# Editing a minibinder against an HxlR family regulator

The target was an HxlR family transcriptional regulator from Cyanobacteriota: MQLSQSRNLPKKIPASQPTVAHIVEHTLGCKWMLEVLRLIRQGINRPGAMTRATEGLTTKVLNERLVDLVNFGIVEKVAYPEIPPRVEYKLTAFGSRFVEILDMIDDLEEYCQSRL

The starting design was a minibinder of 75 residues: SKDEEIREIFRKIYAIFEKLRELFEEFFEFRRRRREREKEEDEEEEEEEKMFIKFFMKFIMIIEMKIKILMKALQ

The site was a mostly helical, hydrophobic stretch of the target, running from Phe72, Phe94 and Phe98 through Ile101, Met104 and Ile105 to Leu108, Tyr111 and Cys112. Charged residues, including Asp68, Arg97 and Glu109, bordered it. The binder laid two helices against this surface, the second also reaching the target's Leu28, Cys30 and Met33.

All structures and changes in binding described here were predicted, not measured. Each mutant was made from, and compared with, the best design so far, called the incumbent. Edits are always to the binder, and residues given by three-letter name belong to the target unless marked as the binder's.

1. The first mutant changed lysine 58 to tryptophan and leucine 70 to valine, both in helix 2. The lysine had touched Cys30 and hydrogen-bonded to the Leu28 backbone, while the leucine met Leu108, Glu109 and Cys112. Predicted association seemed to hold, and the starting design stayed. The tryptophan hydrogen-bonded to Glu25 and reached Met33, Leu34 and Phe98, but binder neighbours lost contacts in that area, perhaps cancelling any gain. The valine kept Leu108 and Cys112.

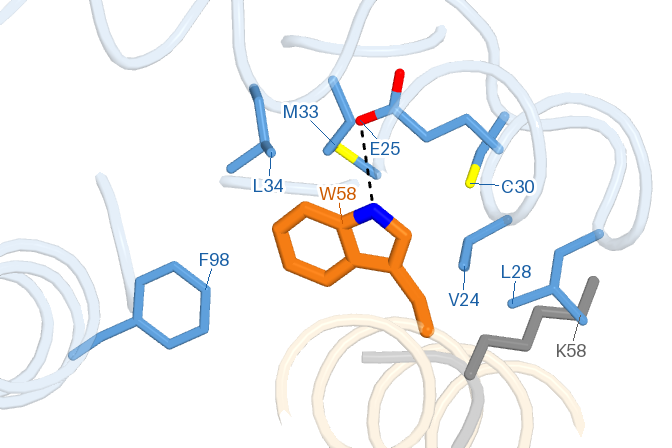
Lysine 58 (gray, old) to tryptophan (orange, new), with target Glu25, Leu28, Met33 and Phe98 in blue. Here and below, any dashes link polar atoms that lie close in one sampled model; the discussion ignores those that don't recur across predictions.

2. Helix 2 next received methionine 65 to arginine and isoleucine 69 to methionine. Only position 65 had a steady partner, Val20. The modelled binder was likely on par with the incumbent, and neither edit was kept. Neither new side chain engaged the target steadily, suggesting that the Val20 contact mattered little.

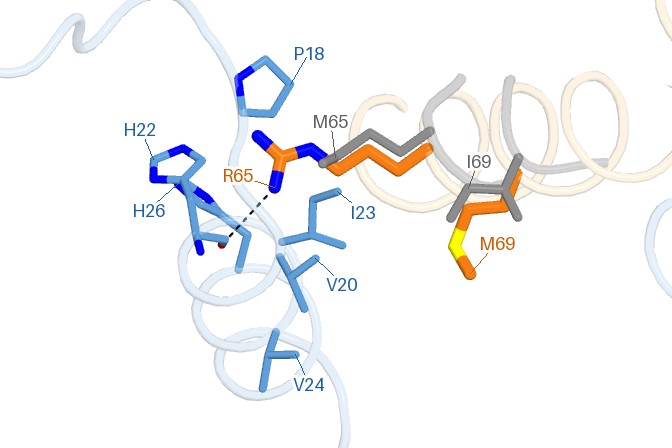
Methionine 65 to arginine and isoleucine 69 to methionine, near target Val20, Ile23 and His26.

3. This mutant combined leucine 23 to phenylalanine in helix 1 with methionine 51 to lysine in helix 2. The leucine had rested among Phe94, Arg97, Phe98 and Ile101, and the methionine against Phe72. Predicted binding probably improved, and the mutant became the incumbent. The phenylalanine kept the same partners, while the lysine retained Phe72 and added a salt bridge to Asp68. Fuller aromatic packing, the charge pair or both could have been responsible.

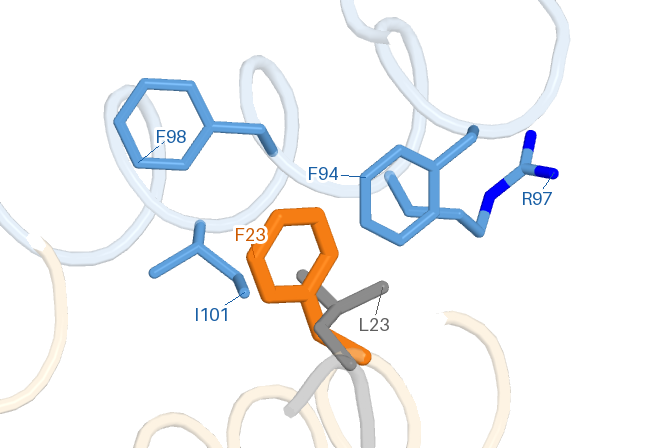
Leucine 23 to phenylalanine, among target Phe94, Arg97, Phe98 and Ile101.

4. The edits were isoleucine 53 to valine and phenylalanine 59 to leucine, in helix 2. The isoleucine had no steady partner, whereas the ring met Val24, Phe98, Leu102 and Ile105. The complex was expected to form less readily, so both were dropped. The leucine only grazed the target, and was probably too small to fill the ring's space, though that edit was not tested alone.

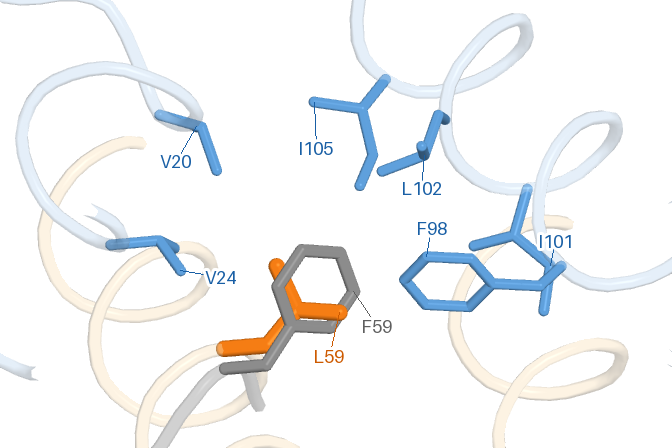
Phenylalanine 59 to leucine, with target Val24, Phe98, Leu102 and Ile105.

5. Also in helix 2, phenylalanine 52 to methionine was paired with leucine 74 to threonine. The ring had lain against Phe72 and Phe94, and the leucine against Arg115 and Leu116. Computed association seemed to deteriorate, and the incumbent stayed. The methionine kept only Phe72, and the threonine found no lasting partner. Either loss of nonpolar contact might have explained the decline.

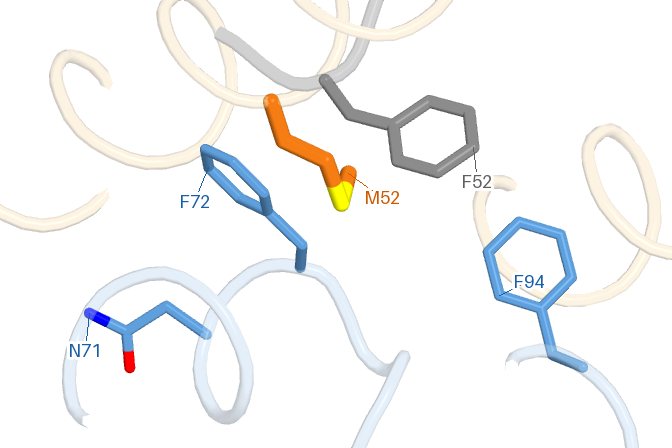
Phenylalanine 52 to methionine, beside target Asn71, Phe72 and Phe94.

6. Lysine 58 to tryptophan returned on its own, at a position that now touched just Leu28. The modelled binder was likely far looser than the incumbent and was set aside. The tryptophan found the same partners as in mutant 1, but the binder shifted, its Phe52 leaving Phe94 and its Phe55 leaving Val24 and Leu28. The bulky ring apparently gained contacts at its neighbours' expense both times. The two mutants differed at positions 23, 51 and 70, so the greater cost here had no isolated cause.

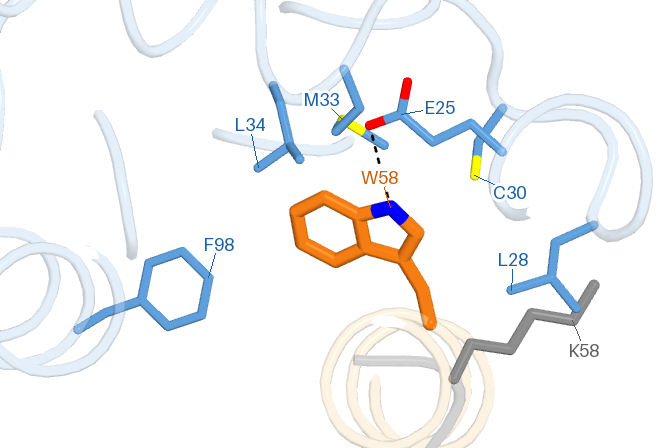
Lysine 58 to tryptophan near target Glu25, Leu28 and Met33, with the old binder laid onto the new pose.

7. This mutant carried phenylalanine 52 to tyrosine and isoleucine 62 to arginine in helix 2. The phenylalanine had touched Phe72 and Phe94, and the isoleucine Ile23, Val24 and Thr27. The complex was predicted to form far less readily, and the edits were discarded. The binder moved, the tyrosine traded Phe94 for a hydrogen bond to the Asn71 backbone, and the arginine made no stable contact. A charge probably suited the isoleucine's largely nonpolar patch poorly, although the tyrosine may have contributed.

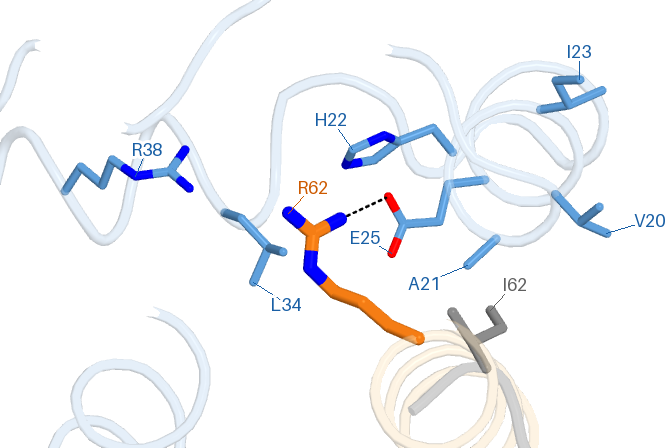
Isoleucine 62 to arginine, with target Val20, Ile23, Glu25 and Leu34.

8. Phenylalanine 23 to histidine came with isoleucine 62 to lysine, altering the contacts with both the Phe94 and Phe98 region and the Ile23 patch. Predicted association seemed to deteriorate sharply, and the incumbent stayed. No reliable bound arrangement emerged, so new contacts could not be read. Both edits put polar groups at hydrophobic contacts, where shedding water would probably be costly.

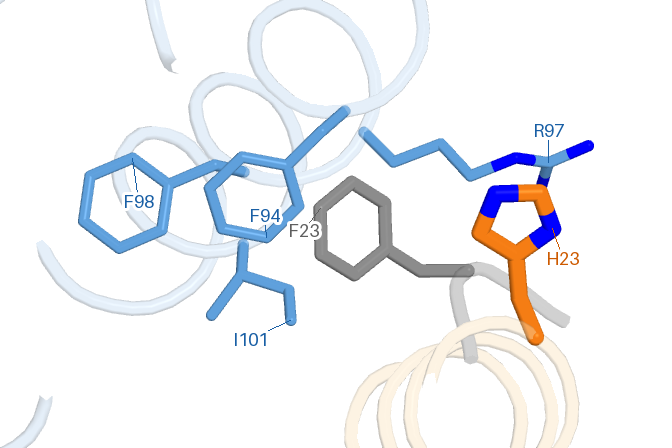
Phenylalanine 23 to histidine, with target Phe94, Arg97, Phe98 and Ile101.

9. The single edit leucine 20 to lysine changed a helix 1 residue that leaned on Ile101. Computed binding probably deteriorated greatly, and the edit was dropped. The binder could not be placed with any certainty, plausibly because a charged amine was hard to bury against isoleucine.

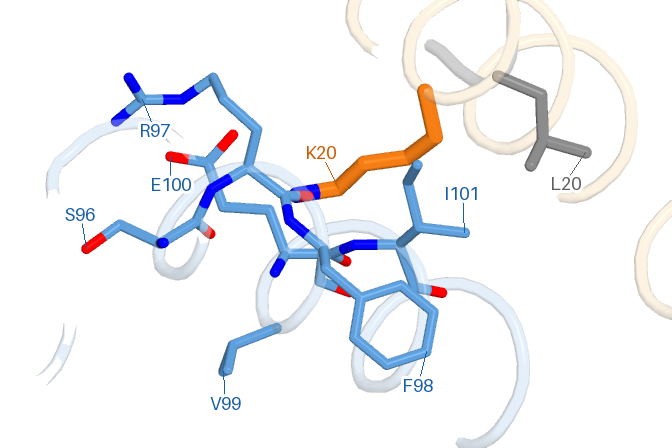
Leucine 20 to lysine, laid onto the earlier design's pose near target Arg97, Glu100 and Ile101.

10. Isoleucine 67 to valine shortened a helix 2 side chain that touched Leu108. The complex was expected to form about as readily, and the incumbent stayed. The valine no longer reached the target steadily, so this contact appeared dispensable.

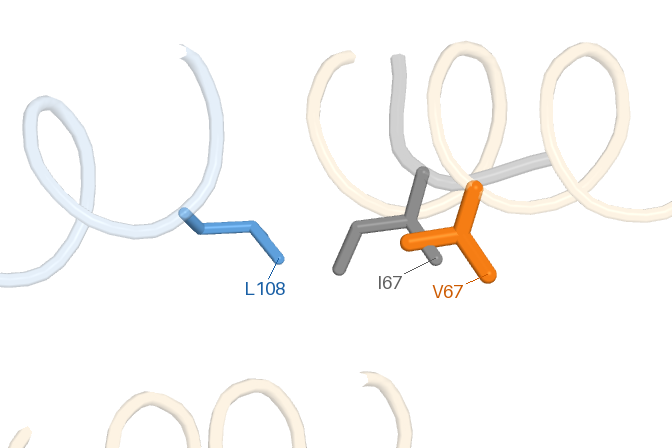
Isoleucine 67 to valine, beside target Leu108.

11. Phenylalanine 55 to valine replaced a helix 2 ring that spanned Val24, Leu28, Met33 and Phe72. Modelled association seemed to deteriorate severely, so the ring was retained. The valine held none of those contacts, and the binder shifted. A large side chain was probably needed to bridge these parts of the target.

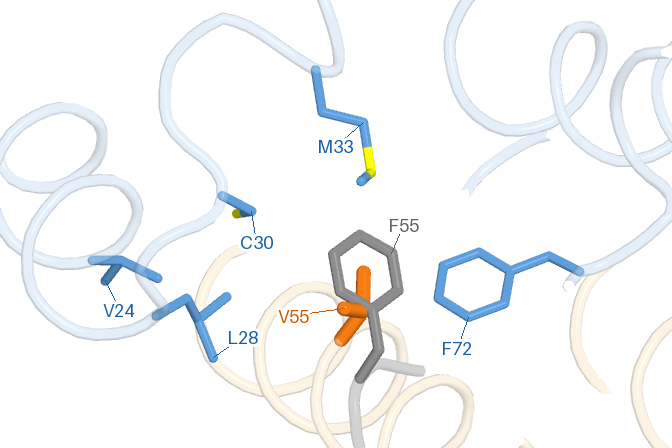
Phenylalanine 55 to valine, with target Val24, Leu28, Met33 and Phe72.

12. Isoleucine 16 to threonine altered a helix 1 residue seated against Met104, Ile105 and Leu108. The binder was predicted to be far looser than the incumbent and was not kept. Its position on the target was uncertain. Threonine is branched like isoleucine but smaller and bears a hydroxyl, probably a poor match for this oily surface.

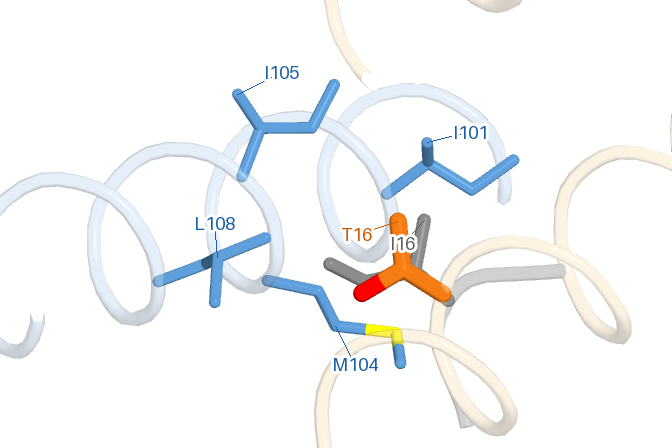
Isoleucine 16 to threonine, with target Met104, Ile105 and Leu108.

13. Phenylalanine 30 to methionine changed a helix 1 residue with no lasting target contact. Predicted binding probably improved, and this mutant became the incumbent. The methionine settled against Phe94, and the binder's Arg31 gained a hydrogen bond to the Asn71 backbone. The flexible chain may have reached a surface that the rigid ring could not.

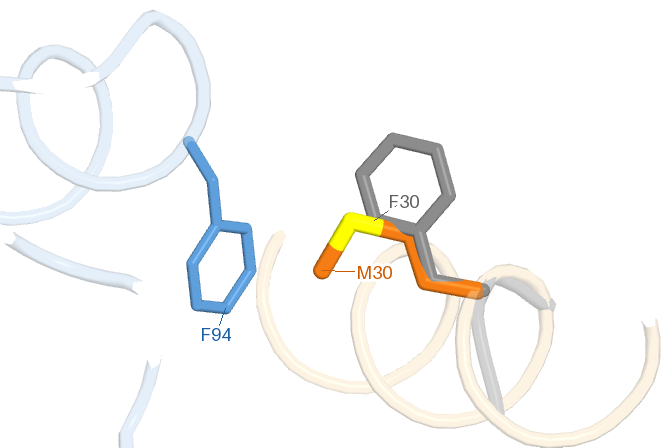
Phenylalanine 30 to methionine, beside target Phe94.

14. Isoleucine 16 to threonine was repeated on the new incumbent, where the isoleucine still met Met104, Ile105 and Leu108. The complex was expected to form less readily, though the drop was smaller than before, and the edit was again rejected. This time the threonine could be seen just brushing Ile101, Met104 and Ile105, consistent with lost hydrophobic packing.

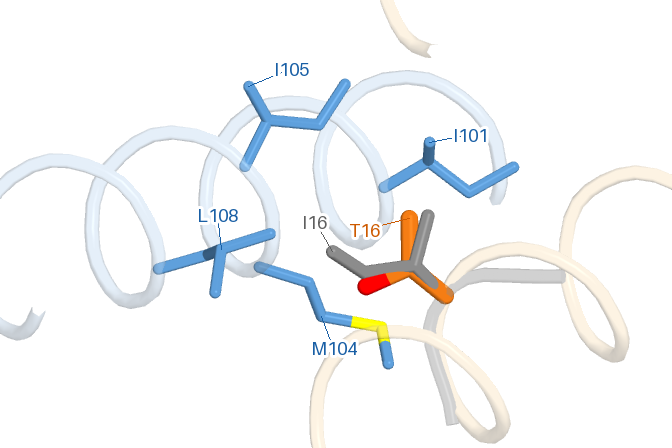
Isoleucine 16 to threonine, with target Ile101, Met104, Ile105 and Leu108.

15. Phenylalanine 56 to tryptophan enlarged a helix 2 ring that touched Phe72, Ile74 and Phe98. Computed association seemed to deteriorate, and the incumbent stayed. The tryptophan met Phe98 and Ile101, while the binder's Phe55 lost Phe72 and its Phe59 lost Phe98. Although both found other partners, the extra bulk probably disturbed a closely fitted aromatic cluster.

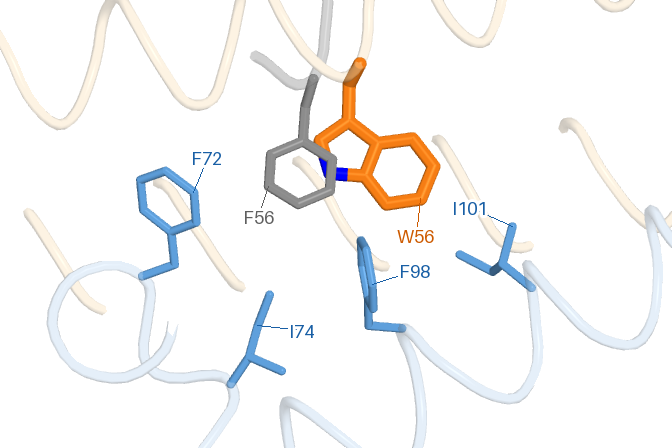
Phenylalanine 56 to tryptophan, among target Phe72, Ile74, Phe98 and Ile101.

16. Glutamate 5 to aspartate shortened an acid early in helix 1 that paired with Arg115. The modelled binder was likely level with the incumbent, and the edit was not adopted. The aspartate kept the salt bridge and hydrogen-bonded to Tyr111, while the binder's Arg31 lost its bond to Asn71. Either acid apparently served here.

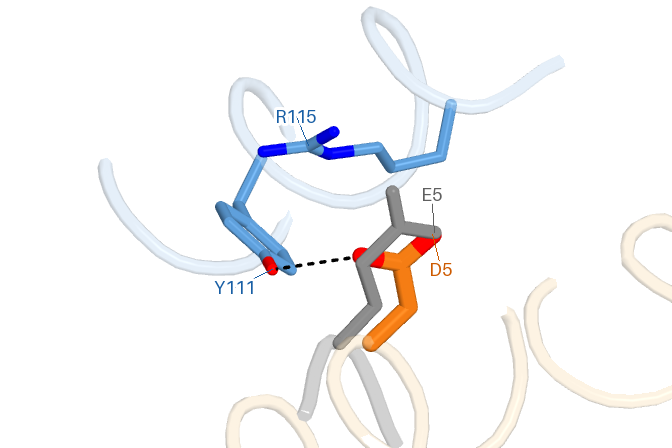
Glutamate 5 to aspartate, with target Tyr111 and Arg115.

17. This mutant joined glutamate 26 to alanine in helix 1 with glutamate 48 to isoleucine in helix 2. The first acid had touched Phe94 and formed a salt bridge with Arg97, and the second had touched Asn71. Predicted binding probably improved, and both edits entered the incumbent. The alanine kept Phe94 and the isoleucine kept Asn71. The salt bridge vanished and nearby rings rearranged, the binder's Phe23 gaining Ile74 and its Phe27 gaining Phe72, while other contacts lapsed. Less charge beside the hydrophobic patch may have helped, but neither edit was isolated.

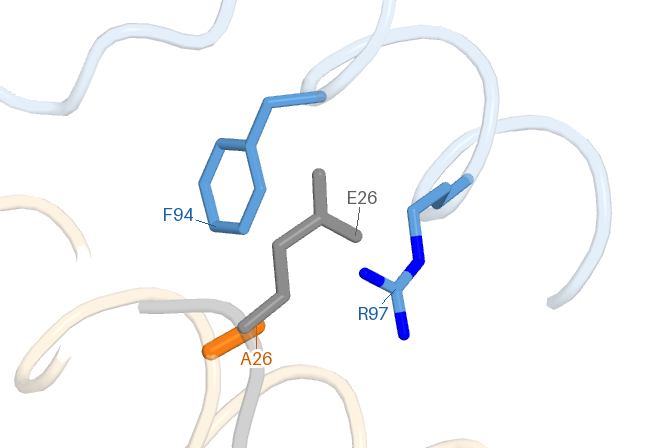
Glutamate 26 to alanine, beside target Phe94 and Arg97.

18. Arginine 7 to glutamate in helix 1 accompanied isoleucine 63 to valine in helix 2. The arginine had no regular partner, and the isoleucine touched Ile105. The complex was predicted to form about as readily, and the incumbent stayed. The valine still reached Ile105 and the reversed charge remained off the interface, which probably explained the tolerance.

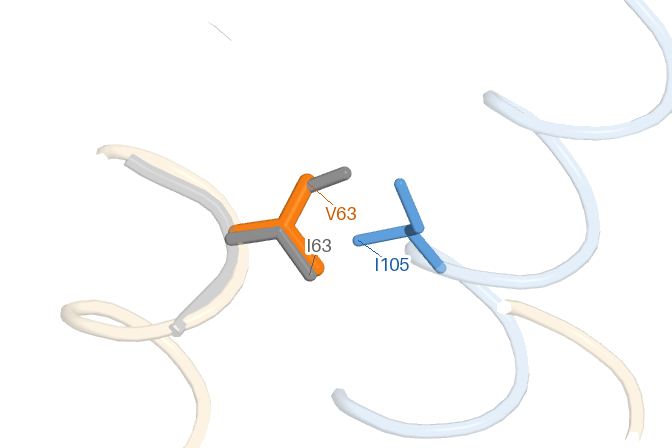
Isoleucine 63 to valine, beside target Ile105.

19. Helix 1 received leucine 20 to methionine and arginine 35 to valine. Only the leucine had a steady partner, Ile101. Predicted association seemed to hold, and neither edit was kept. The methionine preserved that contact, and the valine made none. Set beside the lysine of mutant 9, this suggested that nonpolar character mattered more than exact shape at position 20.

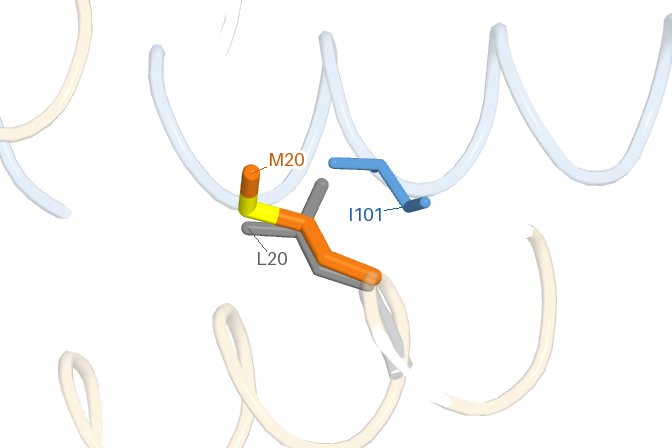
Leucine 20 to methionine, beside target Ile101.

The best design was mutant 17, predicted to bind far better than the start, with a confidently modelled interface. It carried leucine 23 to phenylalanine, glutamate 26 to alanine, phenylalanine 30 to methionine, glutamate 48 to isoleucine and methionine 51 to lysine.

Its sequence was: SKDEEIREIFRKIYAIFEKLREFFEAFFEMRRRRREREKEEDEEEEEIEKKFIKFFMKFIMIIEMKIKILMKALQ

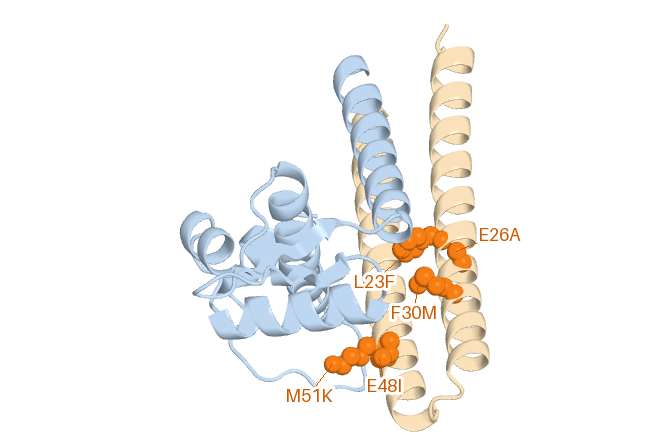
The final complex, with the target pale blue, the binder pale orange and side chains that differ from the start as orange spheres.

Against this target, the predictions favored a closely fitted hydrophobic face. On the binder, that meant phenylalanines at 23, 52, 55, 56 and 59, gathered around the target's Phe72, Phe94 and Phe98, with the cleanest evidence at 55 and 56, which were edited alone. They also favored isoleucine at 16 and leucine or methionine at 20, facing the target's strip from Ile101 to Leu108, and methionine at 30 against Phe94.

At the rim, the favored binder had nonpolar residues at 26 and 48 and a lysine at 51 facing Asp68, although each arrived in a paired edit. Either acid at 5 could pair with Arg115, and valine was tolerated at 63 and 67. The predictions argued against polar or charged side chains at binder positions 16 and 20, and probably 23 and 62. They also disfavored shrinking the ring at 55, and probably 59, or adding tryptophan at 56 or 58, where new contacts came at the expense of existing ones.